A glutamate on one helix of the target, kinesin light chain from an unclassified Pseudogymnoascus, lay ringed by the heavy-chain side chains of an antibody Fv. Every structure and binding outcome described here came from computation rather than experiment.

Target, possibly a single domain: MANLAATWSQQGRYNKAEQLELQVLDLQKSVLGEKHPDTILAMANLAATYFVQQRYNEAEKLGVDVLSLYQEVLGDKHPDTISAREILMATYKKLGRYDEAKKLESQS

Starting Fv: VH: QVQLQQPGAELVRPGASVKLSCKASGYDSFKTHINWFKQRPDQGLEWIGRIMNLSDITHYNQKFKDKAILTVDRSSSTAYMQLSSLTSEDSAVYYCTRSGLFMSSDGEPDYWGQGTSVTVSS VL: DVVMTQTPLSLPVSLGDQASISCRSSQTFVGSDGSIGLHWYLQKPGQSPKLLIYKASNRASGVPDRFSGSGSGTDFTLKISRVEAEDLGVYFCSQRVGPKITFGGGTKLEIK

Modelled complex:
């Protein structure tokens, strides 16, 4: 009850964050390309924003792409790749996909 | 104003446990890590571990894996570290600090608690 | 494992001297915006560490311009152009290595 109410009060601030993050992502894709680390960071920030909004399916779709791109561009040991993996693990847990979350944990 | 509030001191006996708190205020803590450090008077900063606020996912320094447990109470914006089986080697100042999730997004530890001085005395 | 080495361990100075502190890291991670993930902290006695320089060369808020950071790759330097009494304490370099935040061993800036 209290946790759900606190999450709803945050969603108004995160709706504004989502709008800005979408604009940044569109610009960076067109200017820098989809594999540029700044473009991947914009996707990662948006995935985290979807997670805070409890939009776990949307967070999962971005999170899979973010993790794959960070692994390719930055490598598995990069701090940002590790943070992206953690967000995706959390997303799988919220979706009840515990085997997928455990698989990611064992690969870290 | 960003603050991480820690109690100033804890006096504990050998073999006991202590639970240290780190209360965050003045910022939206969901998209952050909370990191914990140990510092003895004549030594540097030892990283104990971190917890991701939004997910409870933790990483520990292997040295502390059987010593420390990190948790977060999101409703009170408070991170906790429980230290168990205390010995004189655990007497130190313990700091919490926050960092962003990604290096380019405030990834540096920029705000620190004032530290809790833990004294283990027989 | 990534090793961070600070030199010197102790740096005795007279007030008004220039001071130079080195940090060598066996590996340094770079953020997606090109920022270098190496930071400098000052810890005065009885206080928590305070962020001084972030991302190799950016001064944190309120830090005087006599402090500067430089370096790239594996070698980083903190310089103080004219040491003042308030600058005395222990200086640490730091970076995020994987999930871990690693600190160098520290350099004590003290009066001769």
């Amino acid at each position: 009850m209290a946790n759900l109410a606190a999450t709803w009060s945050q969603q108004g601030r995160y709706n504004k964050a989502e709008q800005l993050e979408l604009q940044v992502l569109d610009l960076q894709k067109s200017v820098l390309g989809e594999k540029h680390p700044d473009t991947i960071l914009a996707m990662a920030n948006l995935a985290a924003t979807y997670f805070v909004q409890q939009r776990y399916n949307e967070a999962e779709k971005l999170g899979v792409d973010v993790l794959s791109l960070y692994q390719e561009v930055l490598g598995d040991k990069h701090p940002d790749t590790i943070s992206a993996r953690e967000i995706l693990m959390a997303t799988y847990k919220k979706l009840g996909r515990y085997d997928e979350a455990k698989k990611l944990e064992s690969q870290s | 104003q960003v603050q991480l509030q820690q109690p100033g001191a804890e006096l504990v006996r050998p073999g006991a446990s202590v639970k240290l708190s780190c209360k965050a205020s003045g910022y939206d803590s969901f998209k952050t890590h909370i990191n914990w450090f140990k510092q003895r008077p004549d030594q540097g900063l030892e990283w104990i571990g971190r917890i991701m606020n939004l997910s409870d996912i933790t990483h520990y320094n292997q040295k502390f894996k059987d010593k420390a447990i990190l948790t977060v109470d999101r409703s009170s914006s408070t991170a906790y570290m429980q230290l168990s089986s205390l010995t004189s080697e655990d007497s130190a100042v313990y700091y919490c600090t926050r960092s962003g999730l990604f290096m380019s997004s405030d990834g540096e530890p920029d705000y620190w608690g004032q530290g809790t001085s833990v004294t283990v005395s027989s | 494992d990534v090793v961070m080495t600070q030199t010197p361990l102790s740096l005795p100075v007279s007030l008004g001297d220039q001071a130079s502190i080195s940090c060598r890291s066996s590996q340094t991670f770079v953020g997606s915006d090109g920022s270098i993930g190496l930071h400098w902290y000052l810890q005065k006695p009885g206080q928590s560490p305070k962020l001084l320089i972030y991302k190799a060369s950016n001064r944190a808020s309120g830090v005087p311009d006599r402090f500067s950071g430089s370096g790239s790759g594996t070698d980083f330097t903190l310089k103080i152009s004219r040491v003042e009494a308030e600058d005395l304490g222990v200086y640490f370099c730091s970076q995020r290595v994987g999930p871990k935040i690693t600190f160098g061993g520290g350099t004590k800036l003290e009066i001769k």

The prefixes H: and L: mark the antibody's heavy and light chains, each numbered sequentially, and target residues have no prefix. Each mutant was made from the best design so far, called the parent.

## Mutant 1: L:30

The first substitution was V to K at position L:30 in CDR-L1, where the valine's backbone hydrogen-bonded to H78. The predicted effect on binding was negligible, and the parent stayed. Lysine only grazed H78, suggesting that the hydrogen bond was dispensable.

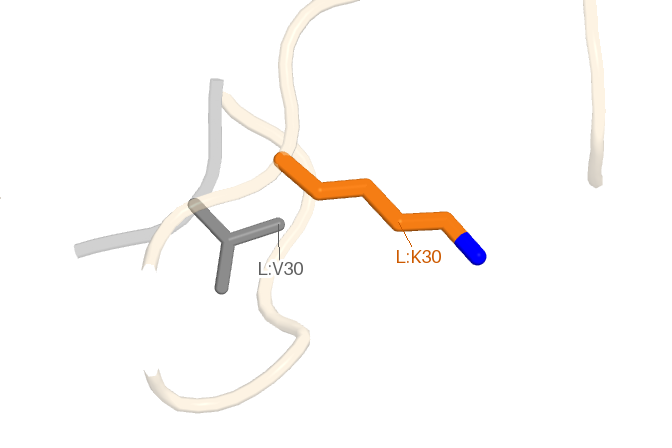
V to K at L:30, with the old side chain gray and the new orange; target residues, blue in close-ups, are too distant to appear. Dashes in these pictures mark polar contacts in a single prediction; the discussion ignores those that don't recur across predictions.

## Mutant 2: L:32

S to T at position L:32 altered a CDR-L1 serine resting against P37. Computed binding was essentially unchanged, so serine remained. Threonine, with its extra methyl group, also reached Y70 and L74, but these contacts apparently added little.

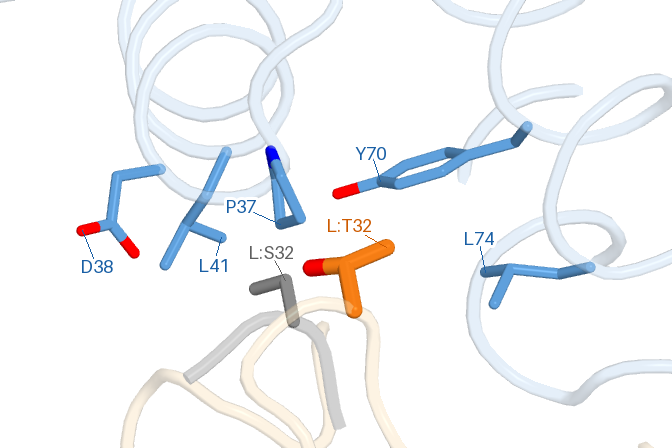
S to T at L:32, with P37, Y70 and L74.

## Mutant 3: L:97 and L:98

In CDR-L3, V to L at position L:97 accompanied G to Q at position L:98. The valine had no lasting target contact, while the glycine brushed K77, P79 and I82. Of parent and mutant, the better predicted binder was the mutant, which became the new parent.

L:Q98 packed against I82, L:L97 stayed off the target, and H:H33 gained a hydrogen bond to S83. Covering the hydrophobic I82 may have helped, but neither substitution was tested alone.

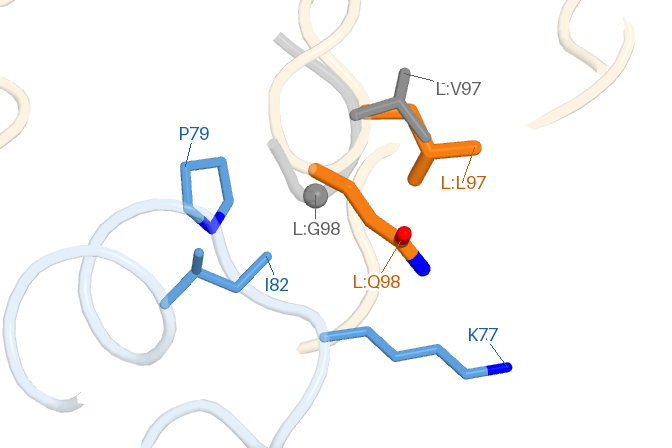
V to L at L:97 and G to Q at L:98, with K77, P79 and I82.

## Mutant 4: H:55 and H:102

S to V at position H:55 came with F to L at position H:102. The CDR-H2 serine skimmed A90, and the CDR-H3 phenylalanine nestled among L41, A44, Y70, D80, S83 and I87. The modelled effect on binding was unfavorable, and both were dropped.

Valine met F51 and A90, but leucine lost Y70, S83 and I87. An underfilled pocket was a plausible cause, though the pairing left this open.

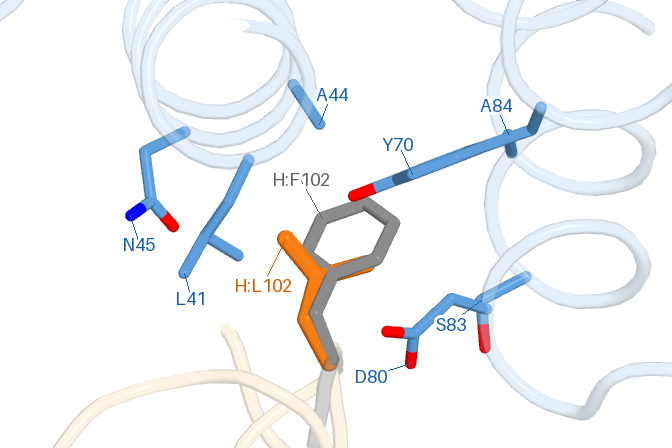
F to L at H:102, with L41, A44, Y70 and D80.

## Mutant 5: H:103 and L:31

M to Y at position H:103 was paired with G to H at position L:31. The methionine's backbone hydrogen-bonded to D80, and the glycine had no stable partner. Predicted binding stayed level with the parent, which was retained.

Tyrosine kept the backbone bond and leaned on P79, while histidine met H78 and P79. L:F29 lost P79, so the new packing may simply have replaced the old.

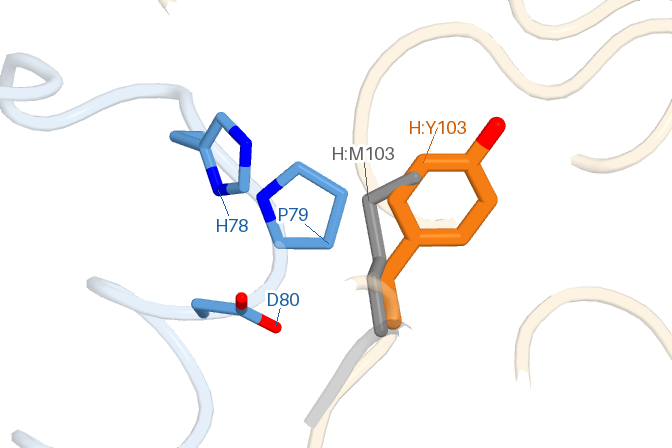
M to Y at H:103, with H78, P79 and D80.

## Mutant 6: H:57 and H:102

I to Q at position H:57, which lay against E86, joined F to L at position H:102 in the pocket. Of the two designs, the parent was predicted to bind better and was kept. Glutamine preserved the E86 contact, whereas leucine held only L41 and D80, again casting suspicion on the pocket.

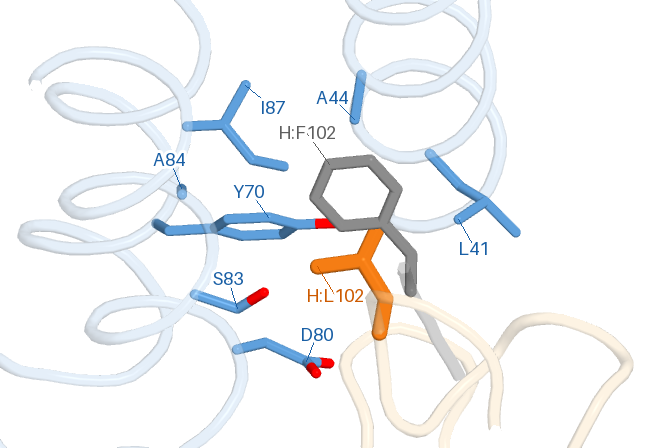
F to L at H:102, with L41, D80, S83 and I87.

## Mutant 7: H:102

F to L at position H:102 was next made alone, removing the ring that spanned L41 to I87. Its predicted effect on binding was strongly unfavorable, and it was discarded.

Leucine packed only against A44, and H:H33 and H:M52 both lost S83. A branched hydrophobic group apparently could not replace the broad, flat ring. Why the paired mutants suffered less was unclear, although their leucines kept more of the pocket.

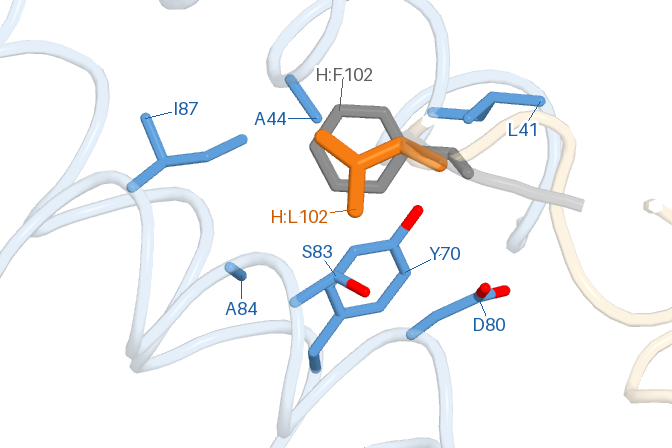
F to L at H:102, with A44, Y70, S83 and I87.

## Mutant 8: H:102 and H:103

F to H at position H:102 and M to K at position H:103 changed the pocket residue and its D80-bonded neighbor. Computed binding was greatly weakened relative to the parent, so neither was kept.

The antibody shifted, leaving histidine scarcely touching L41. Lysine formed a salt bridge with D38, but H:D106 approached the like-charged D80. The smaller, polar ring probably suited the pocket poorly, though lysine may have contributed.

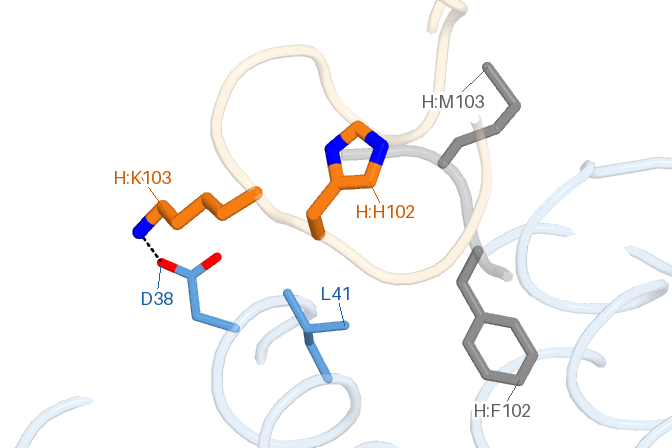
F to H at H:102 and M to K at H:103, with D38 and L41, the parent overlaid on the new pose.

## Mutant 9: H:54 and L:96

L to A at position H:54 and R to Q at position L:96 shortened side chains touching F51 and P79, respectively. Neither parent nor mutant was clearly the better predicted binder, so the parent stood. Alanine still reached F51, now joined by H:S55, while glutamine left the target. Neither long side chain seemed essential.

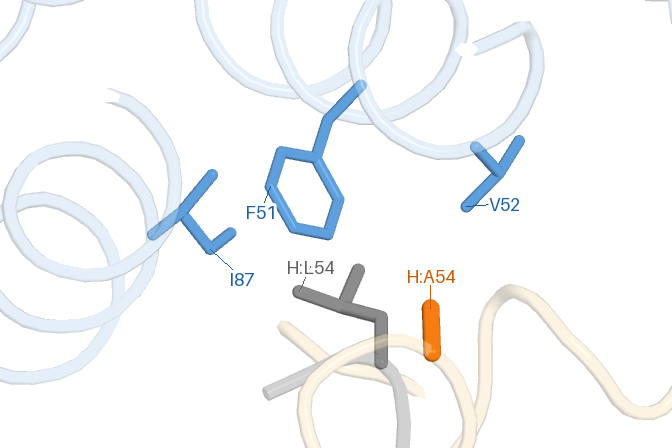
L to A at H:54, with F51, V52 and I87.

## Mutant 10: H:28 and H:102

D to S at position H:28 accompanied F to V at position H:102 in the pocket. The CDR-H1 aspartate had touched G12 and hydrogen-bonded to Y14 and the Q10 backbone. The predicted effect on binding was severely unfavorable, and the pair was rejected.

Serine merely brushed Q10, and valine lost Y70, S83 and I87. Both sites gave up contacts, so either could have contributed.

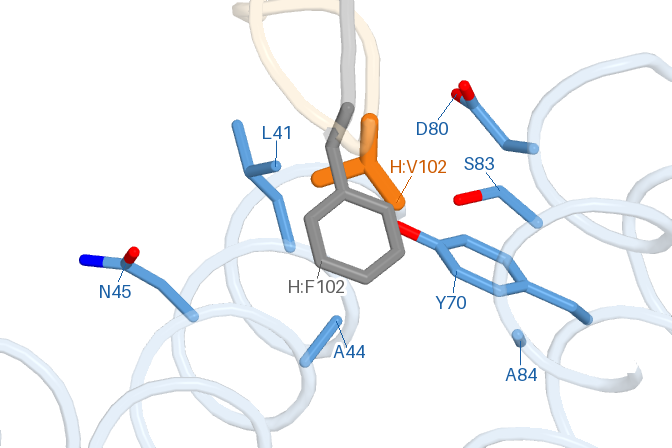
F to V at H:102, with L41, A44, D80 and S83.

## Mutant 11: H:55 and H:57

S to K at position H:55 and I to R at position H:57 replaced residues that grazed A90 and packed against E86, respectively. Modelled binding was weaker than that of the parent, which stayed.

Arginine kept E86 and formed a salt bridge with E105, but lysine found no steady partner, and H:D28 lost Y14. Extra positive charge in CDR-H2 may have disturbed the wider fit.

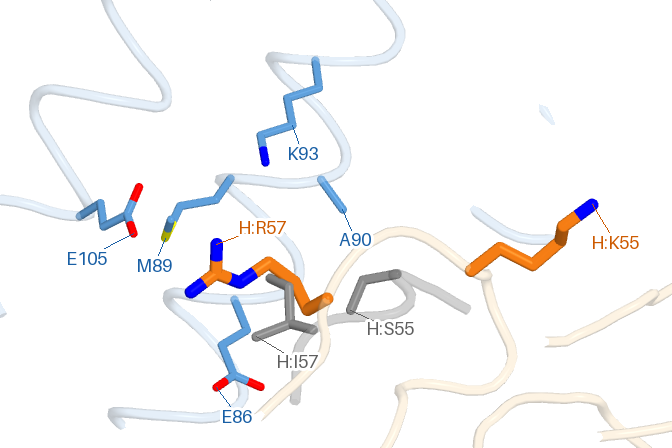
S to K at H:55 and I to R at H:57, with E86, A90 and E105.

## Mutant 12: H:103

M to G at position H:103 removed the side chain of a residue whose backbone bonded to D80. Neither design had a clear edge in predicted binding, and methionine was retained. Glycine only skimmed L41 and D80. Together with the earlier tyrosine, this suggested that size mattered little here.

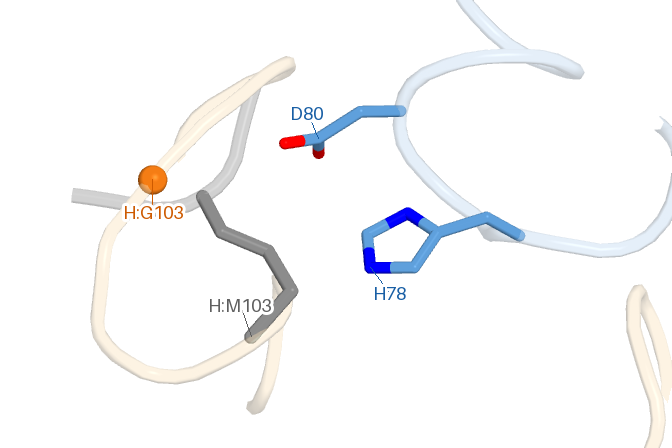
M to G at H:103, with H78 and D80.

## Mutant 13: H:102

F to R at position H:102 put a charge where the ring had met L41, A44 and I87. The computed effect on binding was unfavorable, so phenylalanine stayed.

The antibody moved, with arginine lying against A5, A6 and N45 and pairing with E21, which H:K31 lost. The largely nonpolar pocket probably could not accommodate the charge.

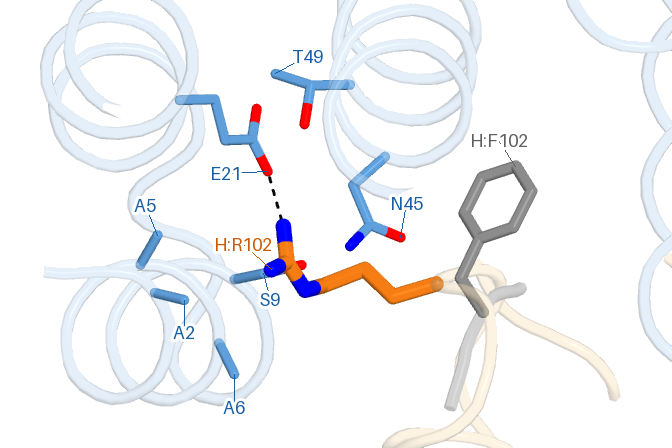
F to R at H:102, with A5, A6, E21 and N45, the parent overlaid on the new pose.

## Mutant 14: L:99

P to T at position L:99 replaced a CDR-L3 proline that scarcely reached I82. Predicted binding improved relative to the parent, and this mutant took its place.

Threonine packed against I82, H:I57 regained M89, and L:S35 hydrogen-bonded to H78, although H:H33 lost its bond to S83. Removing proline's backbone constraint may have let the loop settle closer.

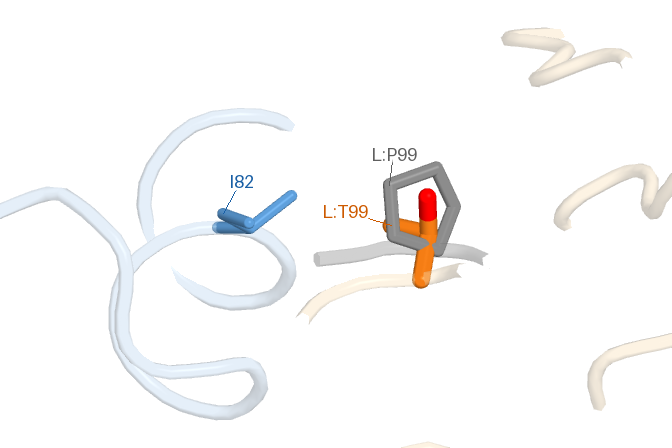
P to T at L:99, with I82.

## Mutant 15: L:32

S to K at position L:32 lengthened a residue that by now only grazed L74. Parent and mutant were expected to bind about equally, so the parent remained. Lysine lay against L74 but, as with threonine earlier, extra contact here seemed to offer little.

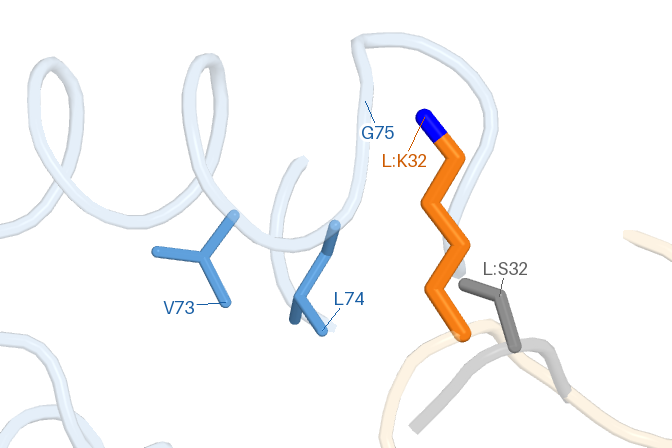
S to K at L:32, with V73, L74 and G75.

## Mutant 16: H:104

S to T at position H:104 altered a CDR-H3 serine that hydrogen-bonded to D80 through both backbone and side chain. The predicted effect on binding was about nil, and serine was kept. Threonine lost those bonds, but gains elsewhere, including H:F102 against Y70, may have compensated.

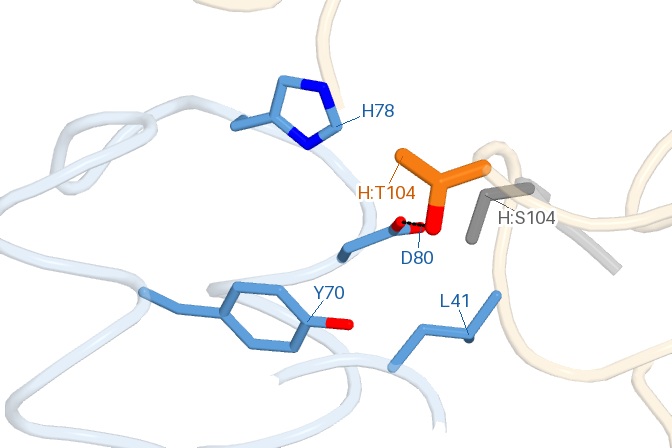
S to T at H:104, with L41, Y70, H78 and D80.

## What the predictions favored

The best design carried V to L at position L:97, G to Q at position L:98 and P to T at position L:99. It was predicted to bind better than the starting Fv, with a confidently modelled interface.

Final Fv: VH: QVQLQQPGAELVRPGASVKLSCKASGYDSFKTHINWFKQRPDQGLEWIGRIMNLSDITHYNQKFKDKAILTVDRSSSTAYMQLSSLTSEDSAVYYCTRSGLFMSSDGEPDYWGQGTSVTVSS VL: DVVMTQTPLSLPVSLGDQASISCRSSQTFVGSDGSIGLHWYLQKPGQSPKLLIYKASNRASGVPDRFSGSGSGTDFTLKISRVEAEDLGVYFCSQRLQTKITFGGGTKLEIK

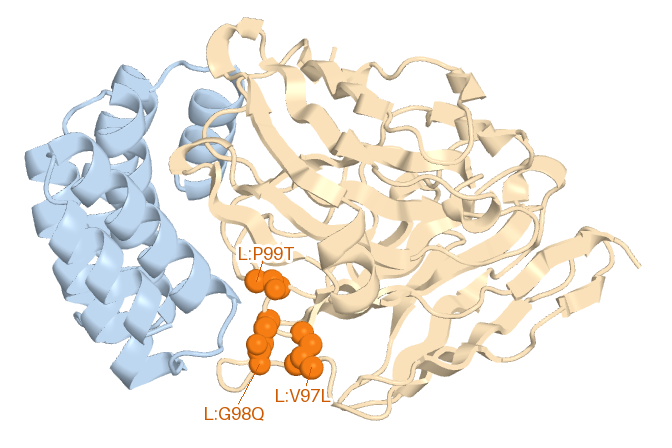
The final complex, with the target pale blue, the antibody pale orange and the substituted side chains as orange spheres.

Above all, the predictions favored phenylalanine at H:102, filling the pocket lined by L41, A44, D80, S83 and I87. The gains came from CDR-L3, where L:T99 covered I82 and L:Q98 ended against K77. Around these, the favored design kept H:D28 bonded to Y14, the basic H:K31 and H:R50 paired with E21 and E86, and the hydrophobic H:M52 and H:I57 along the helix bearing E86, though none of these was tested alone.

Positions L:30, L:32, H:54, H:103 and H:104 each tolerated some change without predicted benefit. The predictions disfavored smaller, polar or charged replacements at H:102 and paired positive charges at H:55 and H:57, even when a new salt bridge formed.